Mutating a nanobody against a Campylobacterota stress responsive protein

The starting design is a 126-residue nanobody that sits against a largely helical face of its target, a stress responsive protein from Campylobacterota (possibly one domain of it).

Target: MIVHIVMFKFNETNKEAHIDKATQMLSDLAHSVPTLNSIEIGKDFSNQERSMDLVITTTFDTQEALNAYAIHPAHLKVVEFIKATTEYSKVVDYEK

Starting nanobody: QVQLVESGGGLVQAGDSLRLSCAASGRMTSRTAMGWFRQALGKEREFVAVIAWKSTATYYTDSVKGRFTISRDNAKNTVYLQMNSLKPEDTAVYYCARLNTSYSKDDDDEDYYDYWGQGTQVTVSS

The two are predicted to dock like this:
Amino acid sequence: MIVHIVMFKFNETNKEAHIDKATQMLSDLAHSVPTLNSIEIGKDFSNQERSMDLVITTTFDTQEALNAYAIHPAHLKVVEFIKATTEYSKVVDYEK
Amino acid sequence: QVQLVESGGGLVQAGDSLRLSCAASGRMTSRTAMGWFRQALGKEREFVAVIAWKSTATYYTDSVKGRFTISRDNAKNTVYLQMNSLKPEDTAVYYCARLNTSYSKDDDDEDYYDYWGQGTQVTVSS
């Protein structure tokens, strides 16, 4: 099983509204992307200098399932929104 | 800088076929998707088809399923759209796109940005 984790840091402009919209768009992927086994979304509550703002934990059966998710049109729309509203993101991929 | 050059558009009759080509410069990776989008006069640009550069995944918009086929030639850095059974409603400017499937905004890597071609006109008369 592949686990794909992404943490996001949002731009200060309209930060809360953008986190809310990103959360909704990411939640919708569970219904539209067949190869996505599960998605968990968490909003940071610490608000420290070292804190990111939002995290997703996604799971896939195989690397090919993750690759199919990555190019899915619904996911590509999320990528466009995230790139426009975030300062940066970090990724961890692992197998369990 | 990535450059995309489309070709193969033209004027055809309903029921005809066309094959679009898009030659890309630059590096292609496991995070690269190549796609075709189209924009009819007075409408927003819409997704047509996409193919992963390093895997077998493809997706099509519903209105073209069974009629259009996206394919690639990795040695030529080229993606194709075979358009069969063309209809007047397929009339549009067709754009090739090189898309990054990653959320990352890190660094000045050309793999980060999305790139678009200039477009090629496809006109299908009834």

Numbering is sequential along each chain, with no antibody scheme. The nanobody's CDR1, CDR2 and framework F47 cover the target stretch from N67 to P73. In CDR3, Y103 reaches between a target helix and strand, while K105, Y112 and D114 gather around target K83. All structures and outcomes here are computed, with no affinity measured. Each mutant is compared with the baseline, the best design so far.

What comes of L to I at position 99 and D to K at position 106, both in CDR3? L99 grazes target L76, and D106 forms a salt bridge with target K90. Predicted binding is about the same, so the baseline stays. I99 rests more fully on L76, while K106 has no steady contact. The bridge may be dispensable, or gains may offset its loss.

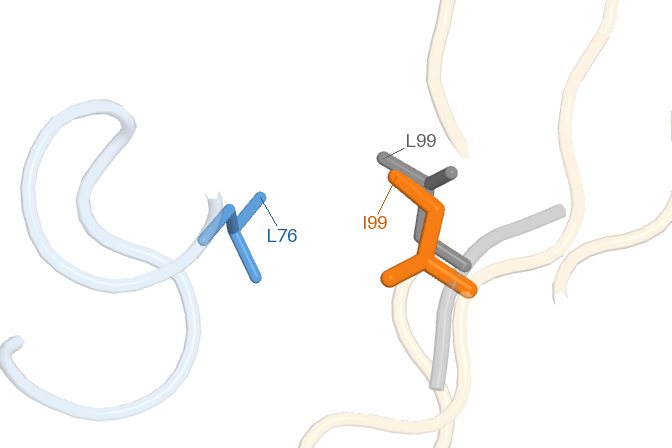
L to I at position 99 beside target L76, with the old side chain gray, the new one orange and target residues blue. Throughout, dashed lines are the polar contacts of just the one model drawn; the discussion ignores those that don't recur across predictions.

How about Y to D at position 112 with D to N at position 114? Both CDR3 residues engage target K83, Y112 through packing and a backbone hydrogen bond, D114 through a salt bridge. The calculation favors this mutant, which becomes the baseline. D112 keeps the backbone bond, N114 has no steady contact, and the nanobody's S104 adds a backbone bond to K83. An acid at 112 may suit the nearby lysine better than a ring does.

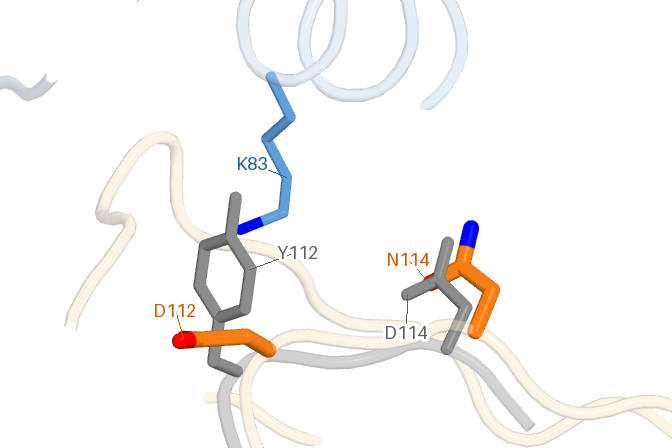
Y to D at position 112 and D to N at position 114, with target K83.

What follows from T to I at position 58 and Y to H at position 103? T58 in CDR2 brushes target I71. Y103 lies against target V6, F8, H75, V78, V79 and I82, with hydrogen bonds to Y69 and H75. Predicted binding is weaker. I58 still only brushes I71. H103 keeps F8, H75 and V79 and gains a backbone bond to S89, but loses the rest. The smaller, polar ring probably underfills this hydrophobic pocket, though it is not tested alone.

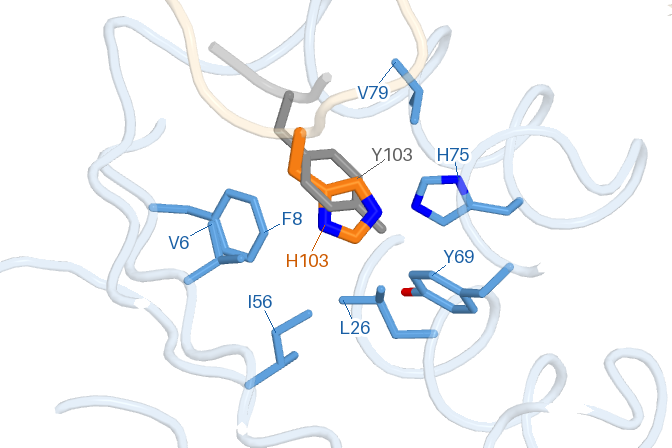
Y to H at position 103, among target residues including V6, F8, Y69, H75 and V79.

What does N to D at position 114 do alone, given that N114 has no steady contact? The prediction hardly moves, and N114 stays. D114 only skims target K83, and the nanobody's S104 loses its bond there. This suggests that the earlier gain comes mainly from D112.

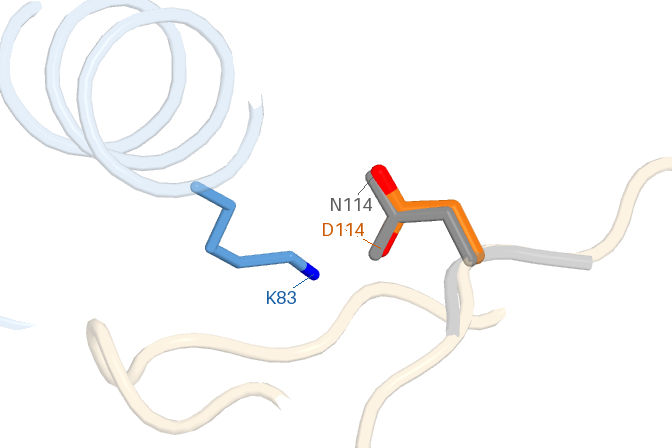
N to D at position 114, with target K83.

How does Y to I at position 59 fare? In CDR2, Y59 hydrogen-bonds to the backbone of target A68 and lies against A68, I71, H72 and P73. The mutation is expected to help and joins the baseline. I59 gives up A68 but holds the other three, while the nanobody's A57, L99 and N100 settle onto target N67, L76 and K83, respectively. A compact hydrophobic side chain may let the whole nanobody seat more closely.

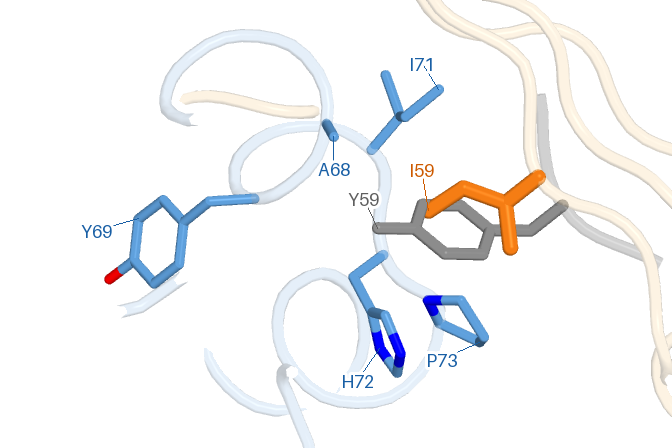
Y to I at position 59, with target A68, Y69, I71, H72 and P73.

What about S to G at position 55 and N to S at position 100? S55 in CDR2 grazes target N67, and N100 in CDR3 leans on target K83. The calculation shows no real preference, so neither is kept. G55 loses its contact and S100 hydrogen-bonds to K83, perhaps an even trade.

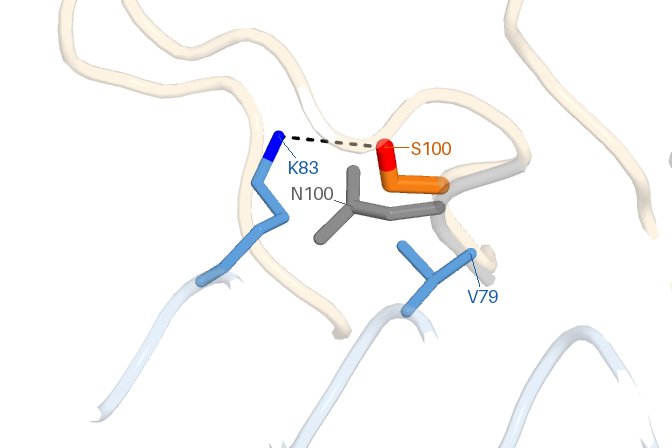
N to S at position 100, with target V79 and K83.

What happens with S to N at position 55 and T to D at position 56, both in CDR2? S55 lightly meets target N67, and T56 has no steady partner. Predicted binding is stronger, and both mutations enter the baseline. N55 rests against N67, plausibly thanks to its longer polar side chain. D56 makes no steady contact but could act through charge or loop shape, so the credit cannot be divided.

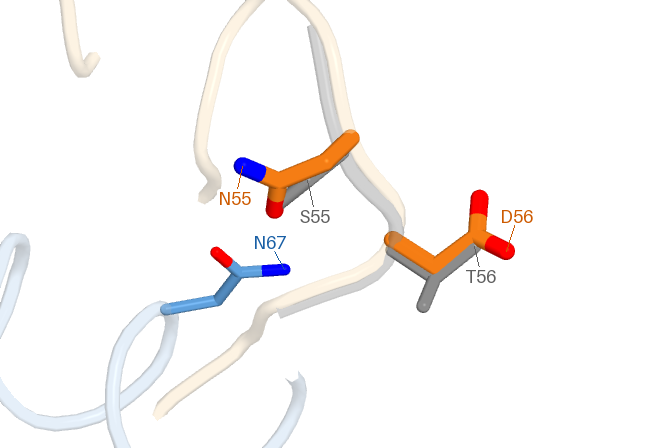
S to N at position 55 and T to D at position 56, with target N67.

Where do A to I at position 52 and D to F at position 112 lead? A52 in CDR2 skims target I71, and D112 now lies against target K83 in a salt bridge. The pair is strongly disfavored by the calculation. F112 touches K83 but cannot pair with its charge. I52 grazes N67 instead of I71, and the nanobody's A33, N55 and A57 lose contacts, although F47 and I59 gain some. Crowding at 52 and the lost bridge may both contribute.

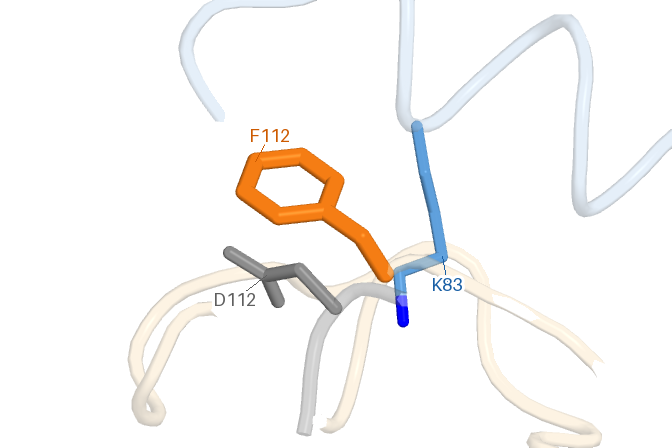
D to F at position 112, with target K83.

What is the effect of V to I at position 50 and A to S at position 57? In CDR2, V50 sits on target I71, and A57 on N67 and I71. This mutant is expected to hurt binding. I50 shifts to P73, S57 keeps both partners, and the nanobody's K105 stops packing against target K83. Added bulk or polarity may disturb the fit around I71.

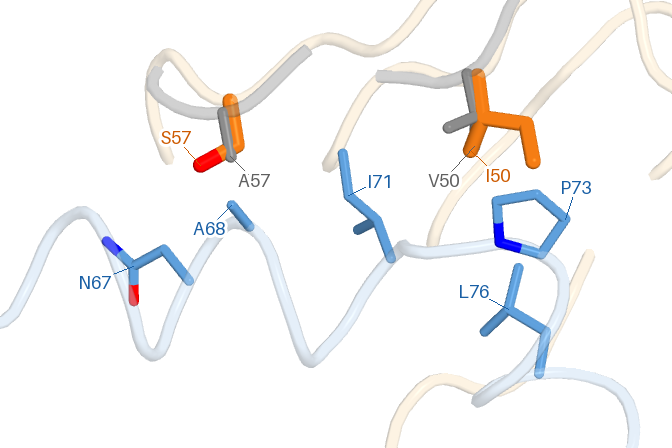
A to S at position 57 and V to I at position 50, with target residues including N67, I71 and P73.

How do K to W at position 105 and N to F at position 114 turn out? K105 lies against target K83 and hydrogen-bonds to the backbones of K83 and T86, while N114 brushes target E80. Predicted binding is far weaker. The model cannot place this mutant reliably, so no contacts explain the result. Either ring might disrupt CDR3.

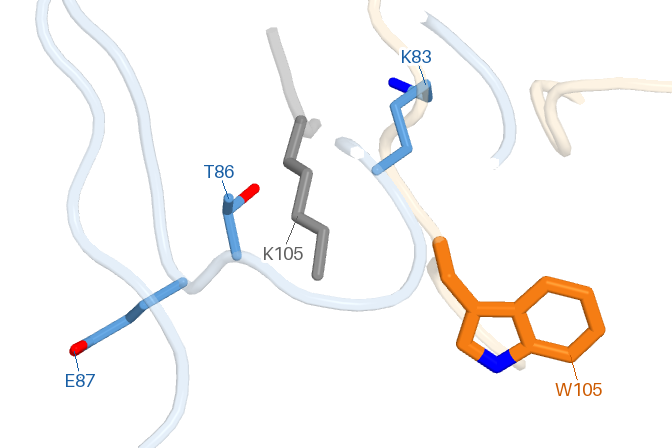
K to W at position 105, laid onto the baseline's pose, with target K83, T86 and E87.

What does N to D at position 100 bring, where N100 leans on target K83? Predicted binding is essentially unchanged, and N100 remains. D100 forms a salt bridge with K83, but the nanobody's R31 also comes near that lysine, and repulsion may cancel the benefit.

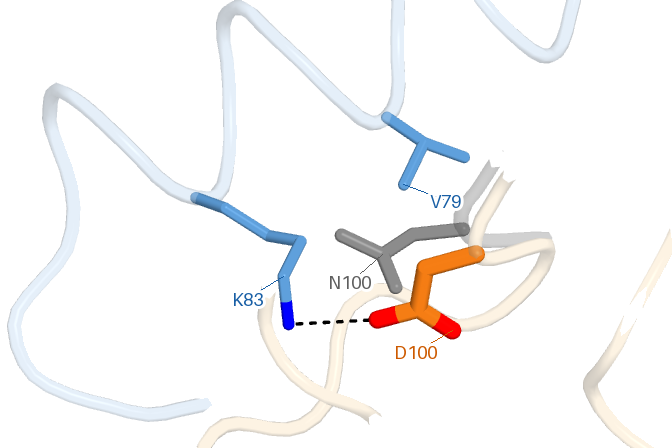
N to D at position 100, with target V79 and K83.

And N to G at position 55 with N to D at position 114? N55 rests on target N67, and N114 grazes target E80. The calculation heavily disfavors the pair. G55 loses N67, and D114 sets a negative charge near acidic E80. Both residues are tolerated in earlier mutants, so the cost seems to depend on context: this baseline has a firmer N67 contact to lose, and position 114 lies by E80.

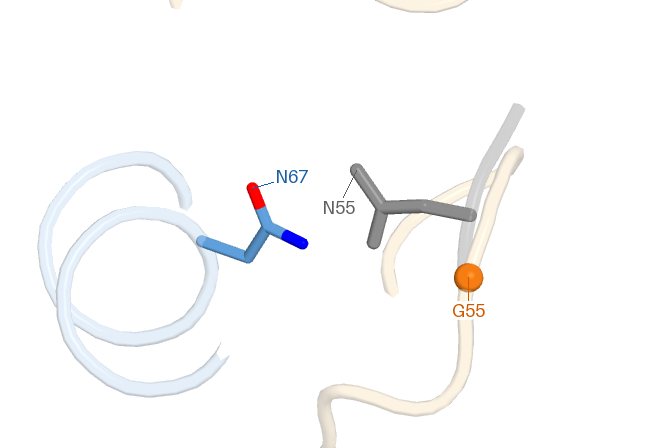
N to G at position 55, with target N67.

What results from A to Y at position 52 and Y to F at position 103? A52 skims target I71, while Y103 fills its pocket and hydrogen-bonds to target H75. These mutations are expected to hurt greatly, and no trustworthy binding pose emerges. Phenylalanine lacks the hydrogen-bonding hydroxyl, and tyrosine may be too large for position 52, but the causes cannot be separated.

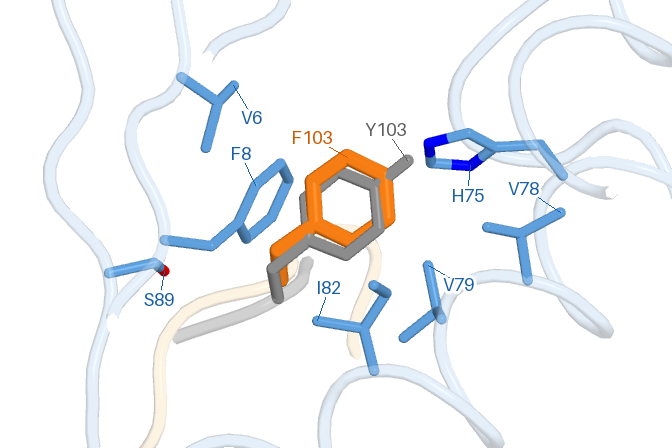
Y to F at position 103, among target residues including V6, F8, H75, V79 and I82.

What about T to V at position 58, where T58 brushes target I71? The calculation rates the two alike, and T58 stays. V58 touches I71 just as lightly, so this side chain probably contributes little.

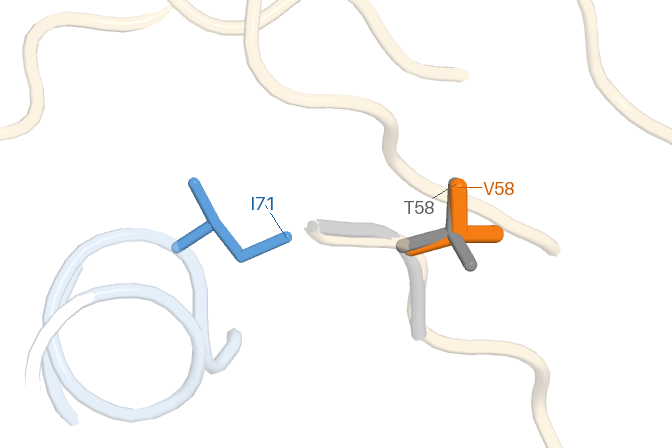
T to V at position 58, with target I71.

How do I to T at position 59 and T to W at position 101 fare? I59 covers target I71, H72 and P73, and T101 in CDR3 meets target A70, I71 and L76. Predicted binding is much weaker. T59 only grazes its neighbors, and W101 loses L76. Threonine may be too small and polar at 59, and tryptophan too bulky at 101.

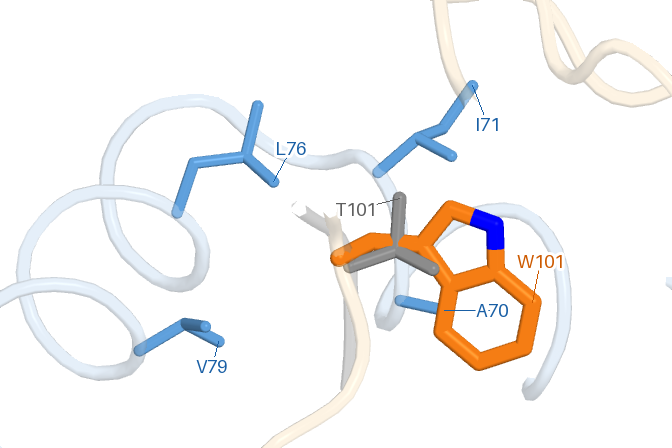
T to W at position 101, with target A70, I71, L76 and V79.

What comes of A to G at position 52 and S to W at position 104? A52 skims target I71, and S104 in CDR3 makes a backbone hydrogen bond to target K83. The mutant is neither favored nor disfavored, and the baseline holds. Both contacts persist, although the nanobody's K105 stops packing against K83. Position 104 may tolerate bulk because its bond uses the backbone.

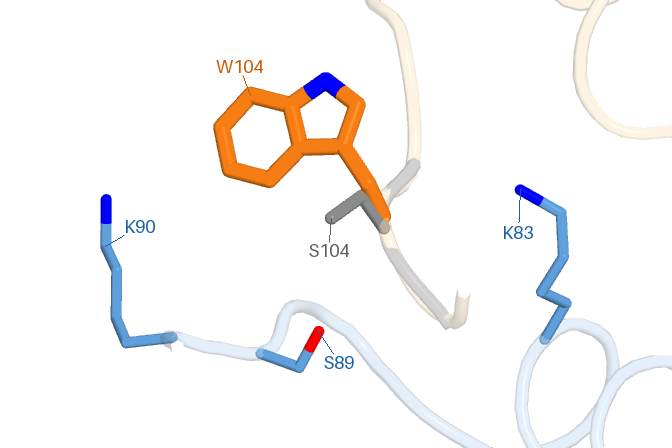
S to W at position 104, with target K83, S89 and K90.

What happens with N to D at position 100 and N to Y at position 114? N100 leans on target K83, and N114 brushes target E80. Predicted binding is far weaker. D100 forms a salt bridge with K83 and Y114 hydrogen-bonds to the backbone of target L76, but the nanobody's A33 leaves target I71. Since D100 alone is neutral, the tyrosine is the likelier cause, perhaps by shifting the nanobody.

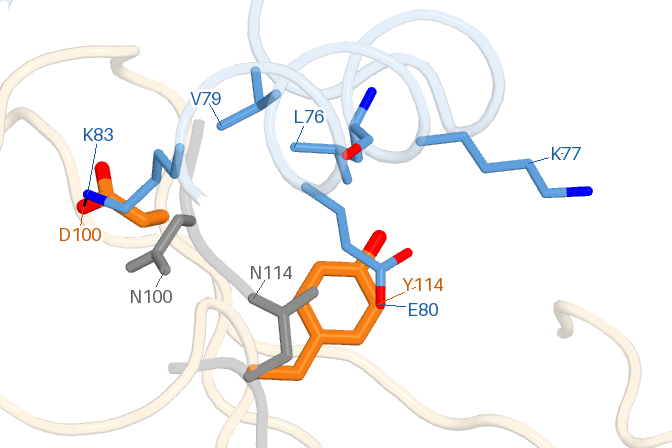
N to D at position 100 and N to Y at position 114, with target residues including L76, E80 and K83.

The best design overall carries N55, D56, I59, D112 and N114. The calculation greatly favors it over the start and models its interface with confidence.

Final nanobody: QVQLVESGGGLVQAGDSLRLSCAASGRMTSRTAMGWFRQALGKEREFVAVIAWKNDATIYTDSVKGRFTISRDNAKNTVYLQMNSLKPEDTAVYYCARLNTSYSKDDDDEDDYNYWGQGTQVTVSS

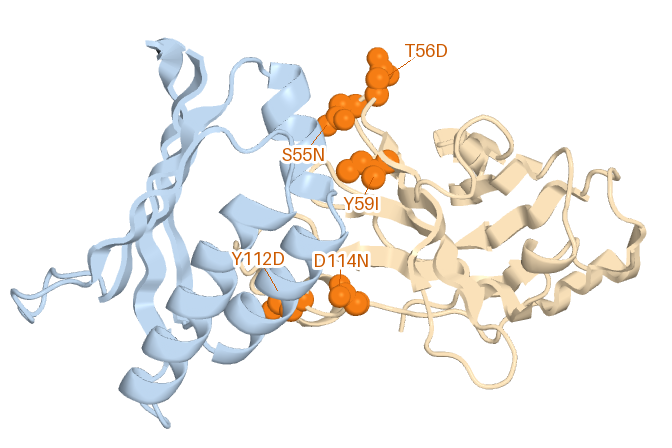
The final complex, with the target pale blue, the nanobody pale orange and side chains that differ from the start as orange spheres.

What does this target want from a binder? Around target I71 and P73, the predictions favor compact side chains: the nanobody's A33, V50, A57, T101 and especially I59, with a small residue at 52. Beside target N67, they favor N55 together with D56. The hydrophobic pocket by target F8, H75 and V79 appears to suit Y103, which offers both a large ring and a hydroxyl. At target K83, they favor acidic D112, supported by hydrogen bonds from S104 and K105, while a further acid at 100 adds nothing clear.

They argue against bulk at 52 or 101, aromatic rings at 105, 112 or 114, replacing Y103, and an acid close to target E80. Most of those warnings come from paired mutations, so the blame on any single position remains an inference.